# Nanobody substitutions against a YraN family protein

The target was a YraN family protein from Bdellovibrionales.

Target sequence: MIFLLQKNNWVLEFQRFKTVVAEVDLIFSKDDRIFLIEVKKLNDDWRAFQRVGRNQYFSLQKNLVYLSTRLPAFRFESFVCWVDRLNRISFVRVD

Starting nanobody, numbered sequentially rather than by an antibody scheme: EVQLVESGGGVVQPGGSLRLSCVASRIGYNIFIMAWYRQTPGNQRDWLATITRAGSTIYADSVKGRFTVSRDNAKNTVYLQMNSLRPEDTALYYCRDTLNEYWGQGTLVTVSS

Predicted complex (target, then binder):
């Protein structure tokens, strides 16, 4: 996943970046944009997928607010990236 | 406690160049985003440029093309290369760790013939 994003000119800033409000799995940047990414493994249990979607956004949104208010020169976007057993990825904006 | 220390200010003629440095004093301090500002007497601090840890940059229109920000993470140092300086660039220059809201003390740049 990281390698594919870097091929699209996204620059890796951090992995597992901790703030006072929560941890962010990946932070990338491109120009004036900063991307906060939560990575989740997609399993075959569609019920778990539906429930995890709501809860996964809470920590990411806390960091989106925390970082964007302190770094107004950048435009922040947040994403959840699902990776399945065949390493196929689904990349969904969640802000 | 983190101290940010700017250096490299001085007096230079119009059209000249200066390179400013900003060093963070704490070993192991993880600085995500550093910014440069400047201030003239009686005015608010003006944002000039910002650089991320990995080197992504943005610039204010007033300095784009003349100023270049860079960083050396091994030295905890951020640089501002200022070219084609004008009398209007005369100011006290500050670096800032924008996430943790630390300011340096400033370094004076005077552009005068």
């Amino acid at each position: 996943m990281i390698f594919l994003l870097q091929k699209n000119n996204w620059v890796l800033e951090f992995q597992r970046f901790k703030t006072v409000v929560a941890e962010v799995d990946l932070i990338f940047s491109k120009d004036d944009r900063i991307f906060l990414i939560e990575v989740k493994k997609l399993n075959d249990d569609w019920r778990a997928f539906q429930r995890v979607g709501r809860n996964q956004y809470f920590s990411l949104q806390k960091n989106l607010v925390y970082l964007s208010t302190r770094l107004p020169a950048f435009r922040f976007e947040s994403f959840v990236c699902w990776v399945d057993r065949l390493n196929r990825i689904s990349f969904v904006r969640v802000d | 406690e983190v101290q940010l220390v700017e250096s490299g200010g001085g007096v230079v003629q119009p059209g000249g160049s200066l390179r400013l440095s900003c060093v963070a004093s704490r070993i192991g301090y993880n600085i995500f985003i550093m910014a440069w500002y400047r201030q003239t007497p009686g005015n608010q601090r003006d944002w000039l440029a910002t650089i991320t840890r990995a080197g992504s940059t943005i610039y204010a229109d007033s300095v784009k093309g003349r100023f270049t920000v860079s960083r050396d993470n091994a030295k905890n140092t951020v640089y501002l290369q200022m070219n084609s300086l004008r009398p209007e660039d005369t100011a006290l220059y500050y670096c800032r760790d924008t996430l943790n809201e630390y300011w340096g003390q400033g370094t004076l740049v005077t552009v005068s013939s």

All structures and binding outcomes here were computed predictions, never tested by experiment.

## CDR1, CDR2 and the target's hydrophobic residues

The verdict on F to L at position 32 with T to V at position 52 was reduced predicted binding against the starting design, which served as the reference. Binder F32 had lain against target E13, F14, F17, I27, I34 and L71, while binder T52 hydrogen-bonded to E13. The mutant could not be placed reliably, so either the lost ring or the lost hydroxyl may have been responsible.

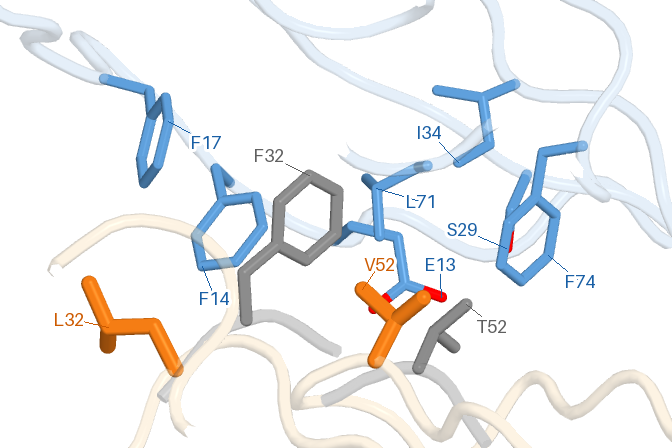
F to L at position 32 and T to V at position 52, with old side chains gray, new ones orange, and target residues including E13, F14 and F17 blue. Throughout, dashed lines are the polar contacts of just the one model drawn; the text goes by what most predictions agree on, which may be fewer bonds.

Due to A to T at position 54, the predicted interaction was undermined. This CDR2 alanine had touched target V11 and E13, with a backbone hydrogen bond to E13. Threonine branches close to the backbone and may have fitted poorly against the target's strand, although there was no trustworthy pose to confirm this.

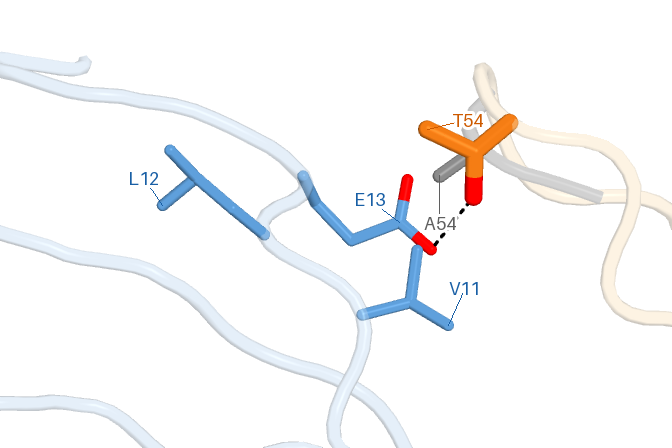
A to T at position 54, beside target V11, L12 and E13.

Substituting I to L at position 31 left the nanobody a weaker binder in the prediction. Binder I31 had made no consistent target contact, and the mutant's placement was uncertain, so contacts did not explain the result. An effect on the shape of CDR1 was one possibility.

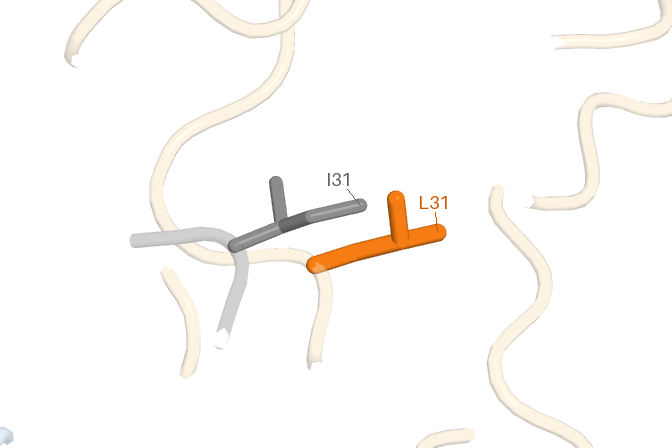
I to L at position 31, with no target residue near enough to draw.

For I to P at position 33 with L to W at position 99, the verdict was reduced predicted binding. Binder I33 had touched target L71 and F74, and L99 in CDR3 had met target F17, Y66, L67 and R70. No dependable pose emerged. Proline restricts the backbone and tryptophan needs much more room than leucine, so either could have disturbed this largely hydrophobic fit.

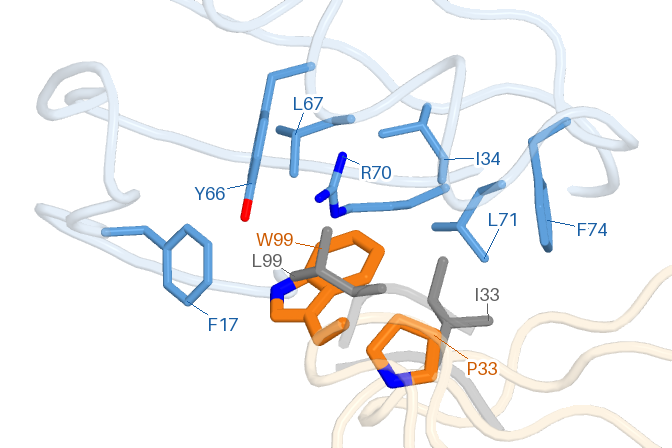
I to P at position 33 and L to W at position 99, near target F17, Y66, L71 and F74.

## CDR2 along target E13 and F14

With R to F at position 53, the modelled interaction was reinforced, and this mutant became the reference. Both residues made a backbone hydrogen bond to target E13 and rested on target F14. Since the partners were unchanged, the gain plausibly came from an aromatic ring suiting F14 better than a flexible, charged arginine did.

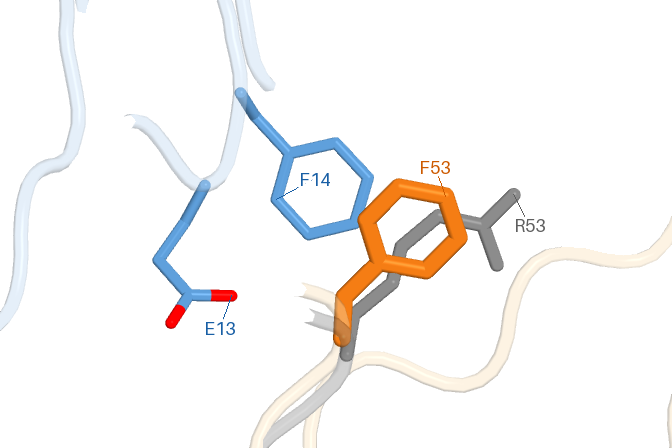
R to F at position 53, beside target E13 and F14.

Combining F to G at position 53 with S to P at position 56 left a much weaker predicted binder. Glycine removed the ring that had covered target F14, and proline removed the hydroxyl at a position that had hydrogen-bonded to target S29. Both also alter backbone flexibility, but with no reliable pose, any distortion of CDR2 remained conjecture.

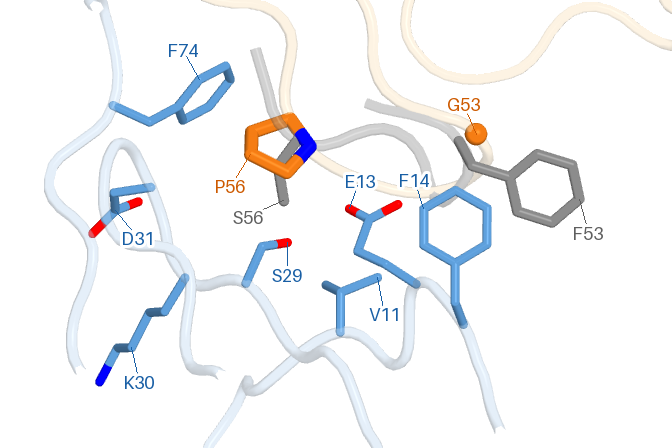
F to G at position 53 and S to P at position 56, near target E13, F14 and S29.

The verdict on F to V at position 53 with S to N at position 56 was reduced computed binding. Binder V53 still reached target E13 and F14, while N56 traded the bond to target S29 for one to the backbone of target D31. Binder N30 also lost touch with F14. The replacement bond apparently did not cover the pair's combined cost.

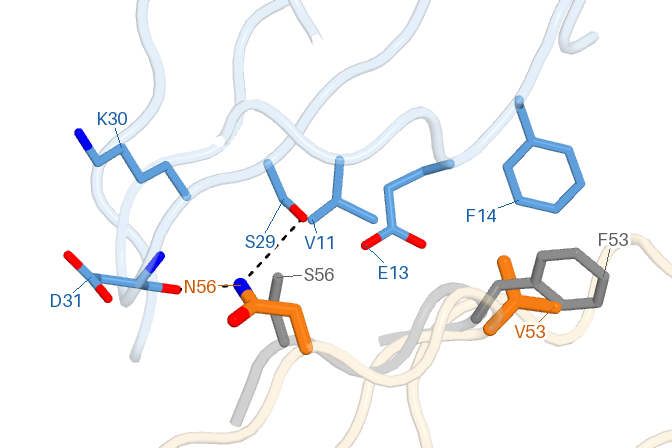
F to V at position 53 and S to N at position 56, near target E13, F14, S29 and D31.

## Around target F17, L71 and F74

Due to I to F at position 33 and T to A at position 50, the predicted interaction was greatly reinforced, and both joined F53 in the reference. Binder F33 spanned target F14 and L71, where isoleucine had touched L71 and F74. Binder A50 kept the contact with F74, and framework W47 gained one with target A73.

Meanwhile, binder N30 left target F14, and binder F32 left target E13 and I27, so a favorable mutant could also shed contacts. Perhaps the smaller residue at 50 made room for the ring at 33, but neither substitution was tested alone.

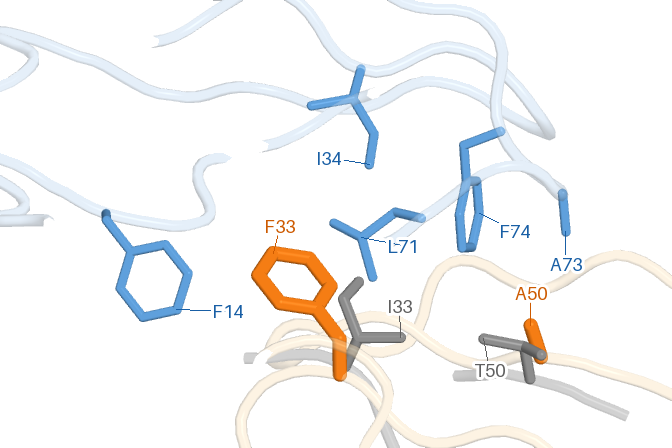
I to F at position 33 and T to A at position 50, near target F14, L71, A73 and F74.

Changing L to M at position 99 left the nanobody a weaker predicted binder. In this reference, leucine touched target F17, and methionine reached both F17 and L67. The added contact did not explain the decline, though methionine's more flexible chain may have been costlier to hold in place.

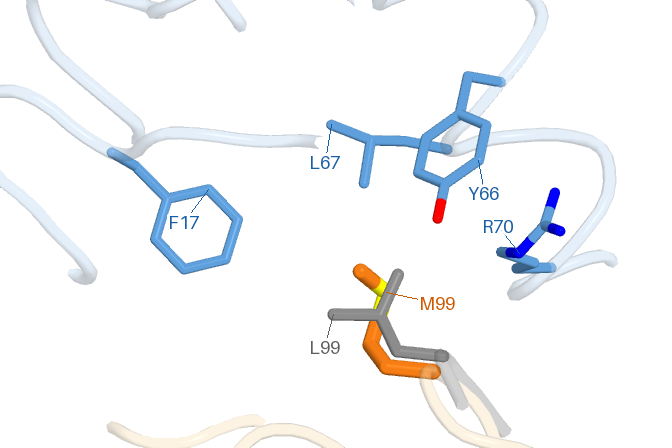
L to M at position 99, among target F17, Y66, L67 and R70.

For F to P at position 33 with S to A at position 56, the verdict was sharply reduced predicted binding. The pair removed the ring bridging target F14 and L71 and the hydroxyl available to target S29. The mutant had no credible placement, and either loss, or proline's backbone constraint, could have contributed.

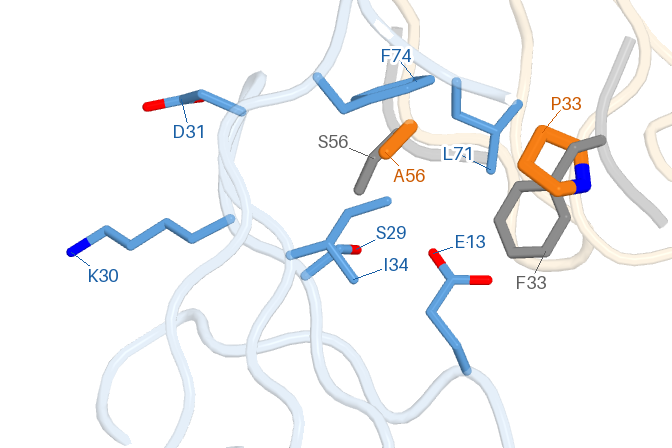
F to P at position 33 and S to A at position 56, near target S29, L71 and F74.

With F to L at position 32 and L to D at position 99, the modelled interaction was severely undermined. Binder L32 still touched target F14 and F17, but D99 gave up F17 and hydrogen-bonded to target Y66, as did the backbone of binder T98. Binder F33 exchanged target F14 for I34 and F76. A charge was probably unwelcome in place of a hydrophobic contact, although the smaller residue at 32 may have shared the blame.

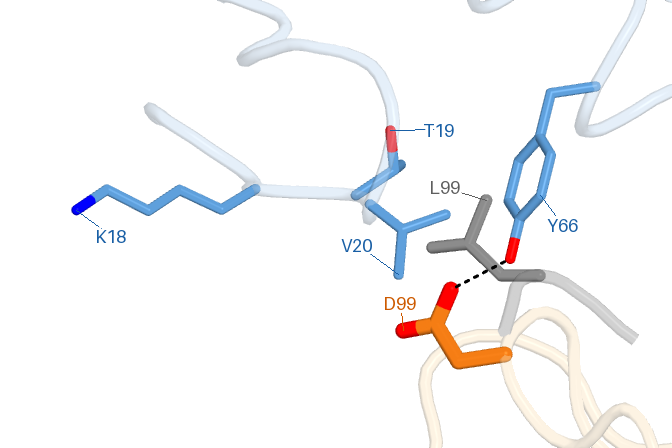
L to D at position 99, near target K18, T19, V20 and Y66, with the old binder overlaid on the new pose.

## CDR2 between the target's strand and loops

Substituting A to V at position 54 left a binder predicted to be weaker. Valine kept the backbone hydrogen bond and packing with target E13 and added target V11, so the contacts offered no clear cause. Together with the threonine result, this suggested that the site preferred a very small side chain.

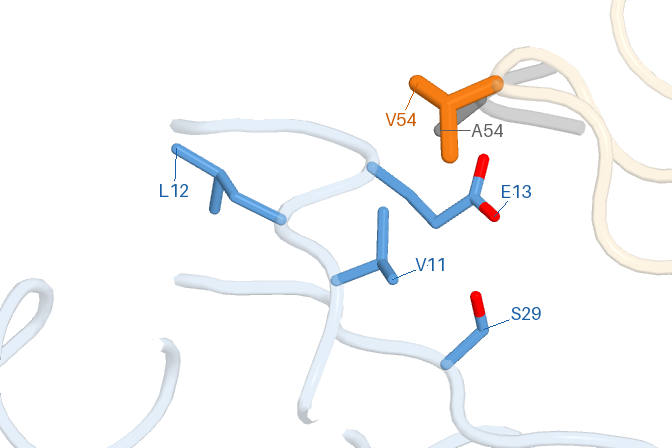
A to V at position 54, beside target V11, L12, E13 and S29.

The verdict on F to W at position 53 with I to V at position 58 was improved predicted binding, and both were carried into the reference. Binder W53 retained target F14 and the backbone bond to target E13. Binder V58 kept target D32 and F74 but no longer reached A73. The broader tryptophan ring may have covered F14 better, though the gain could not be assigned to either substitution.

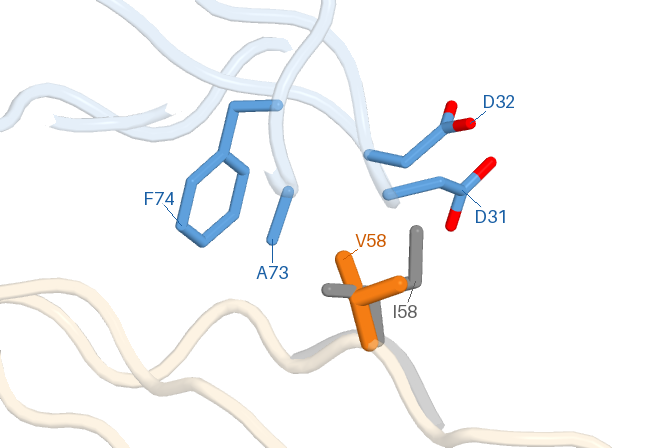
I to V at position 58, near target D31, D32, A73 and F74.

## CDR3 at the target's helix, and CDR2 near F74

After E to Q at position 101, the predicted interaction was essentially undisturbed, and the reference kept E101. The glutamate had formed a salt bridge with target R70, whereas glutamine lay against the same arginine and hydrogen-bonded to it. A neutral polar partner seemed to serve about as well as a charged one.

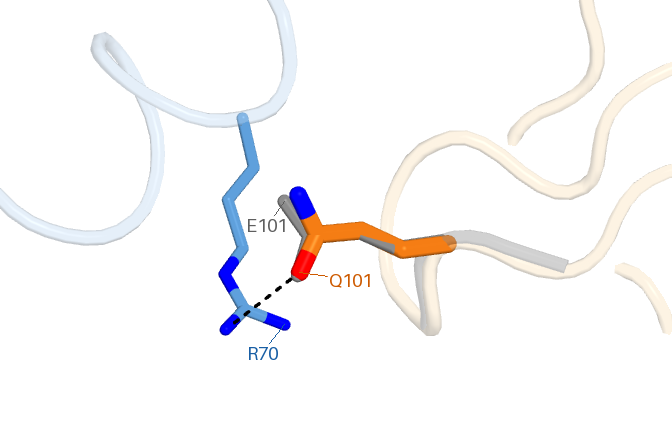
E to Q at position 101, beside target R70.

Pairing S to V at position 56 with L to G at position 99 left a far weaker binder in the prediction. V56 touched target F74 instead of bonding to target S29, and G99 abandoned target F17 and R70 for a bond between its backbone and that of target V20. The nanobody shifted, taking its F33 off target F14 and bringing its R96 near the like-charged target R70. Losing anchors in both loops may have let it slide.

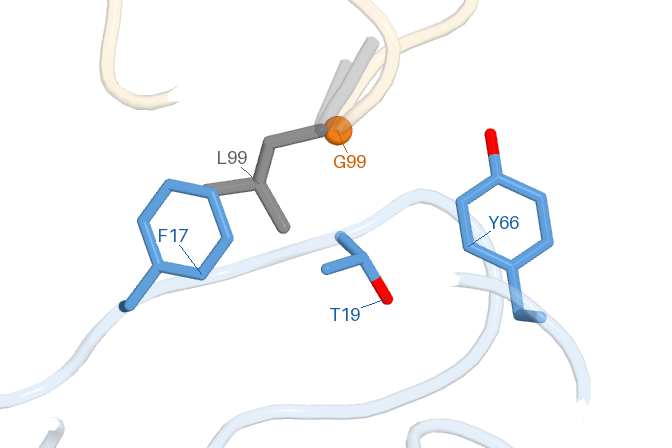
L to G at position 99, near target F17, T19 and Y66, with the old binder overlaid on the new pose.

For I to Y at position 51, the verdict was reduced computed binding. Both residues only grazed target F74, so the contacts gave no explanation. The larger tyrosine may have disturbed the nanobody's own packing beneath CDR2.

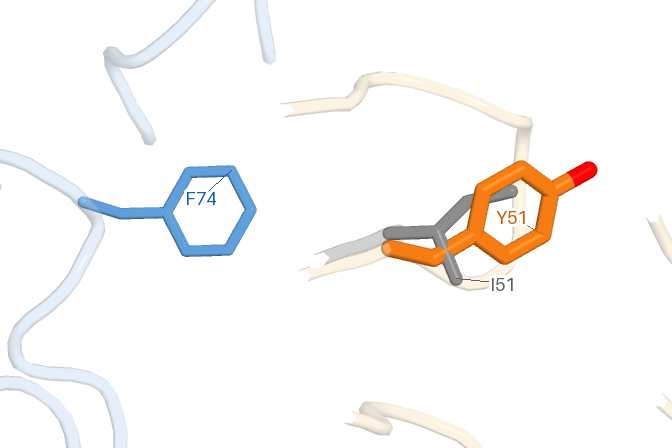
I to Y at position 51, near target F74.

With E to D at position 101, the modelled interaction was largely undisturbed, and E101 again stayed. The shorter aspartate made no lasting target contact, and binder L99 lost its backbone hydrogen bond to target R70. As with glutamine, the salt bridge appeared dispensable, which is common when water competes for charged groups.

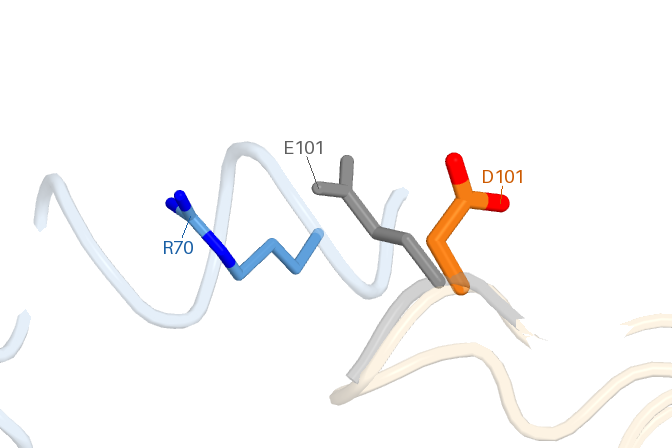
E to D at position 101, beside target R70.

Changing T to I at position 98 left a weaker predicted binder. Threonine had only brushed target R70 and L71. Isoleucine pressed against both, while neighboring binder L99 lost its backbone bond to R70. That bond had been lost harmlessly in the D101 mutant, so added bulk or the missing hydroxyl seemed a likelier cause.

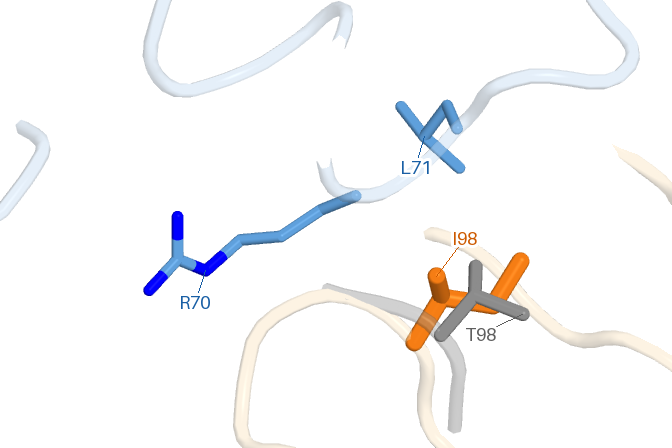
T to I at position 98, beside target R70 and L71.

The verdict on A to L at position 50 with A to Y at position 54 was greatly reduced predicted binding. Binder L50 reached target L71 and P72 as well as F74, and Y54 added target V11 while retaining E13. CDR3 also gained contacts with target Y66 and R70. These gains did not explain the decline, but enlarging both small residues may have kept the surfaces from seating closely.

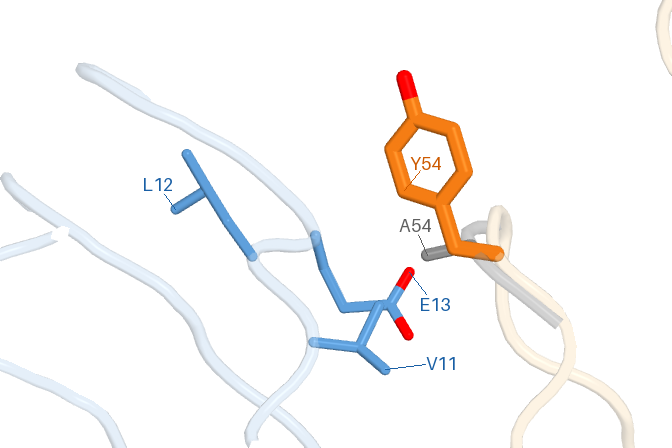
A to Y at position 54, beside target V11, L12 and E13.

## The interface as a whole

The best design carried I to F at position 33, T to A at position 50, R to W at position 53 and I to V at position 58. Its interface was modelled with confidence, and its predicted binding was far better than that of the starting nanobody.

Final sequence: EVQLVESGGGVVQPGGSLRLSCVASRIGYNIFFMAWYRQTPGNQRDWLAAITWAGSTVYADSVKGRFTVSRDNAKNTVYLQMNSLRPEDTALYYCRDTLNEYWGQGTLVTVSS

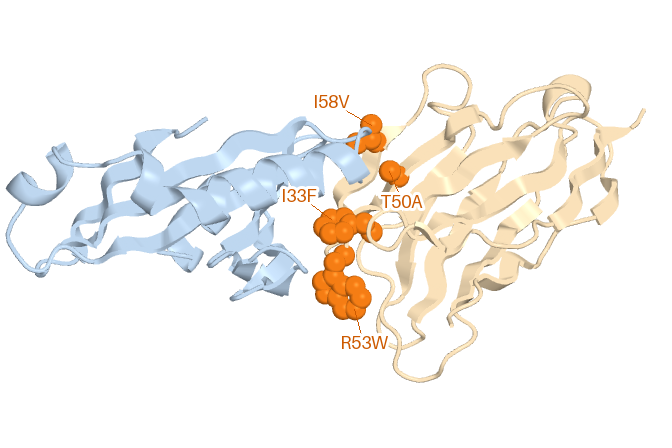
The final complex, with the target pale blue, the binder pale orange and side chains that differ from the start as orange spheres.

The predictions favored aromatic residues at binder positions 32, 33 and 53, gathered around target F14 and extending to F17 and L71. Only at 53 did a single substitution support that preference. Alongside them, binder T52 and the backbones of 53 and 54 hydrogen-bonded to target E13, and binder S56 to target S29. The favored design set compact A50 and V58 against target F74, kept alanine at 54, and placed leucine at 99 against target F17. Position 101 accepted E, Q or D.

The predictions disfavored larger residues at 54, every replacement tried at 99, and the substitutions at 31, 51 and 98, where the original residues had little or no target contact. Mutants that introduced proline or glycine, or replaced S56, also fared worse, though each carried a second substitution. Overall, this target appeared to reward aromatic packing with small neighbors, and added contacts alone were a poor guide to predicted binding.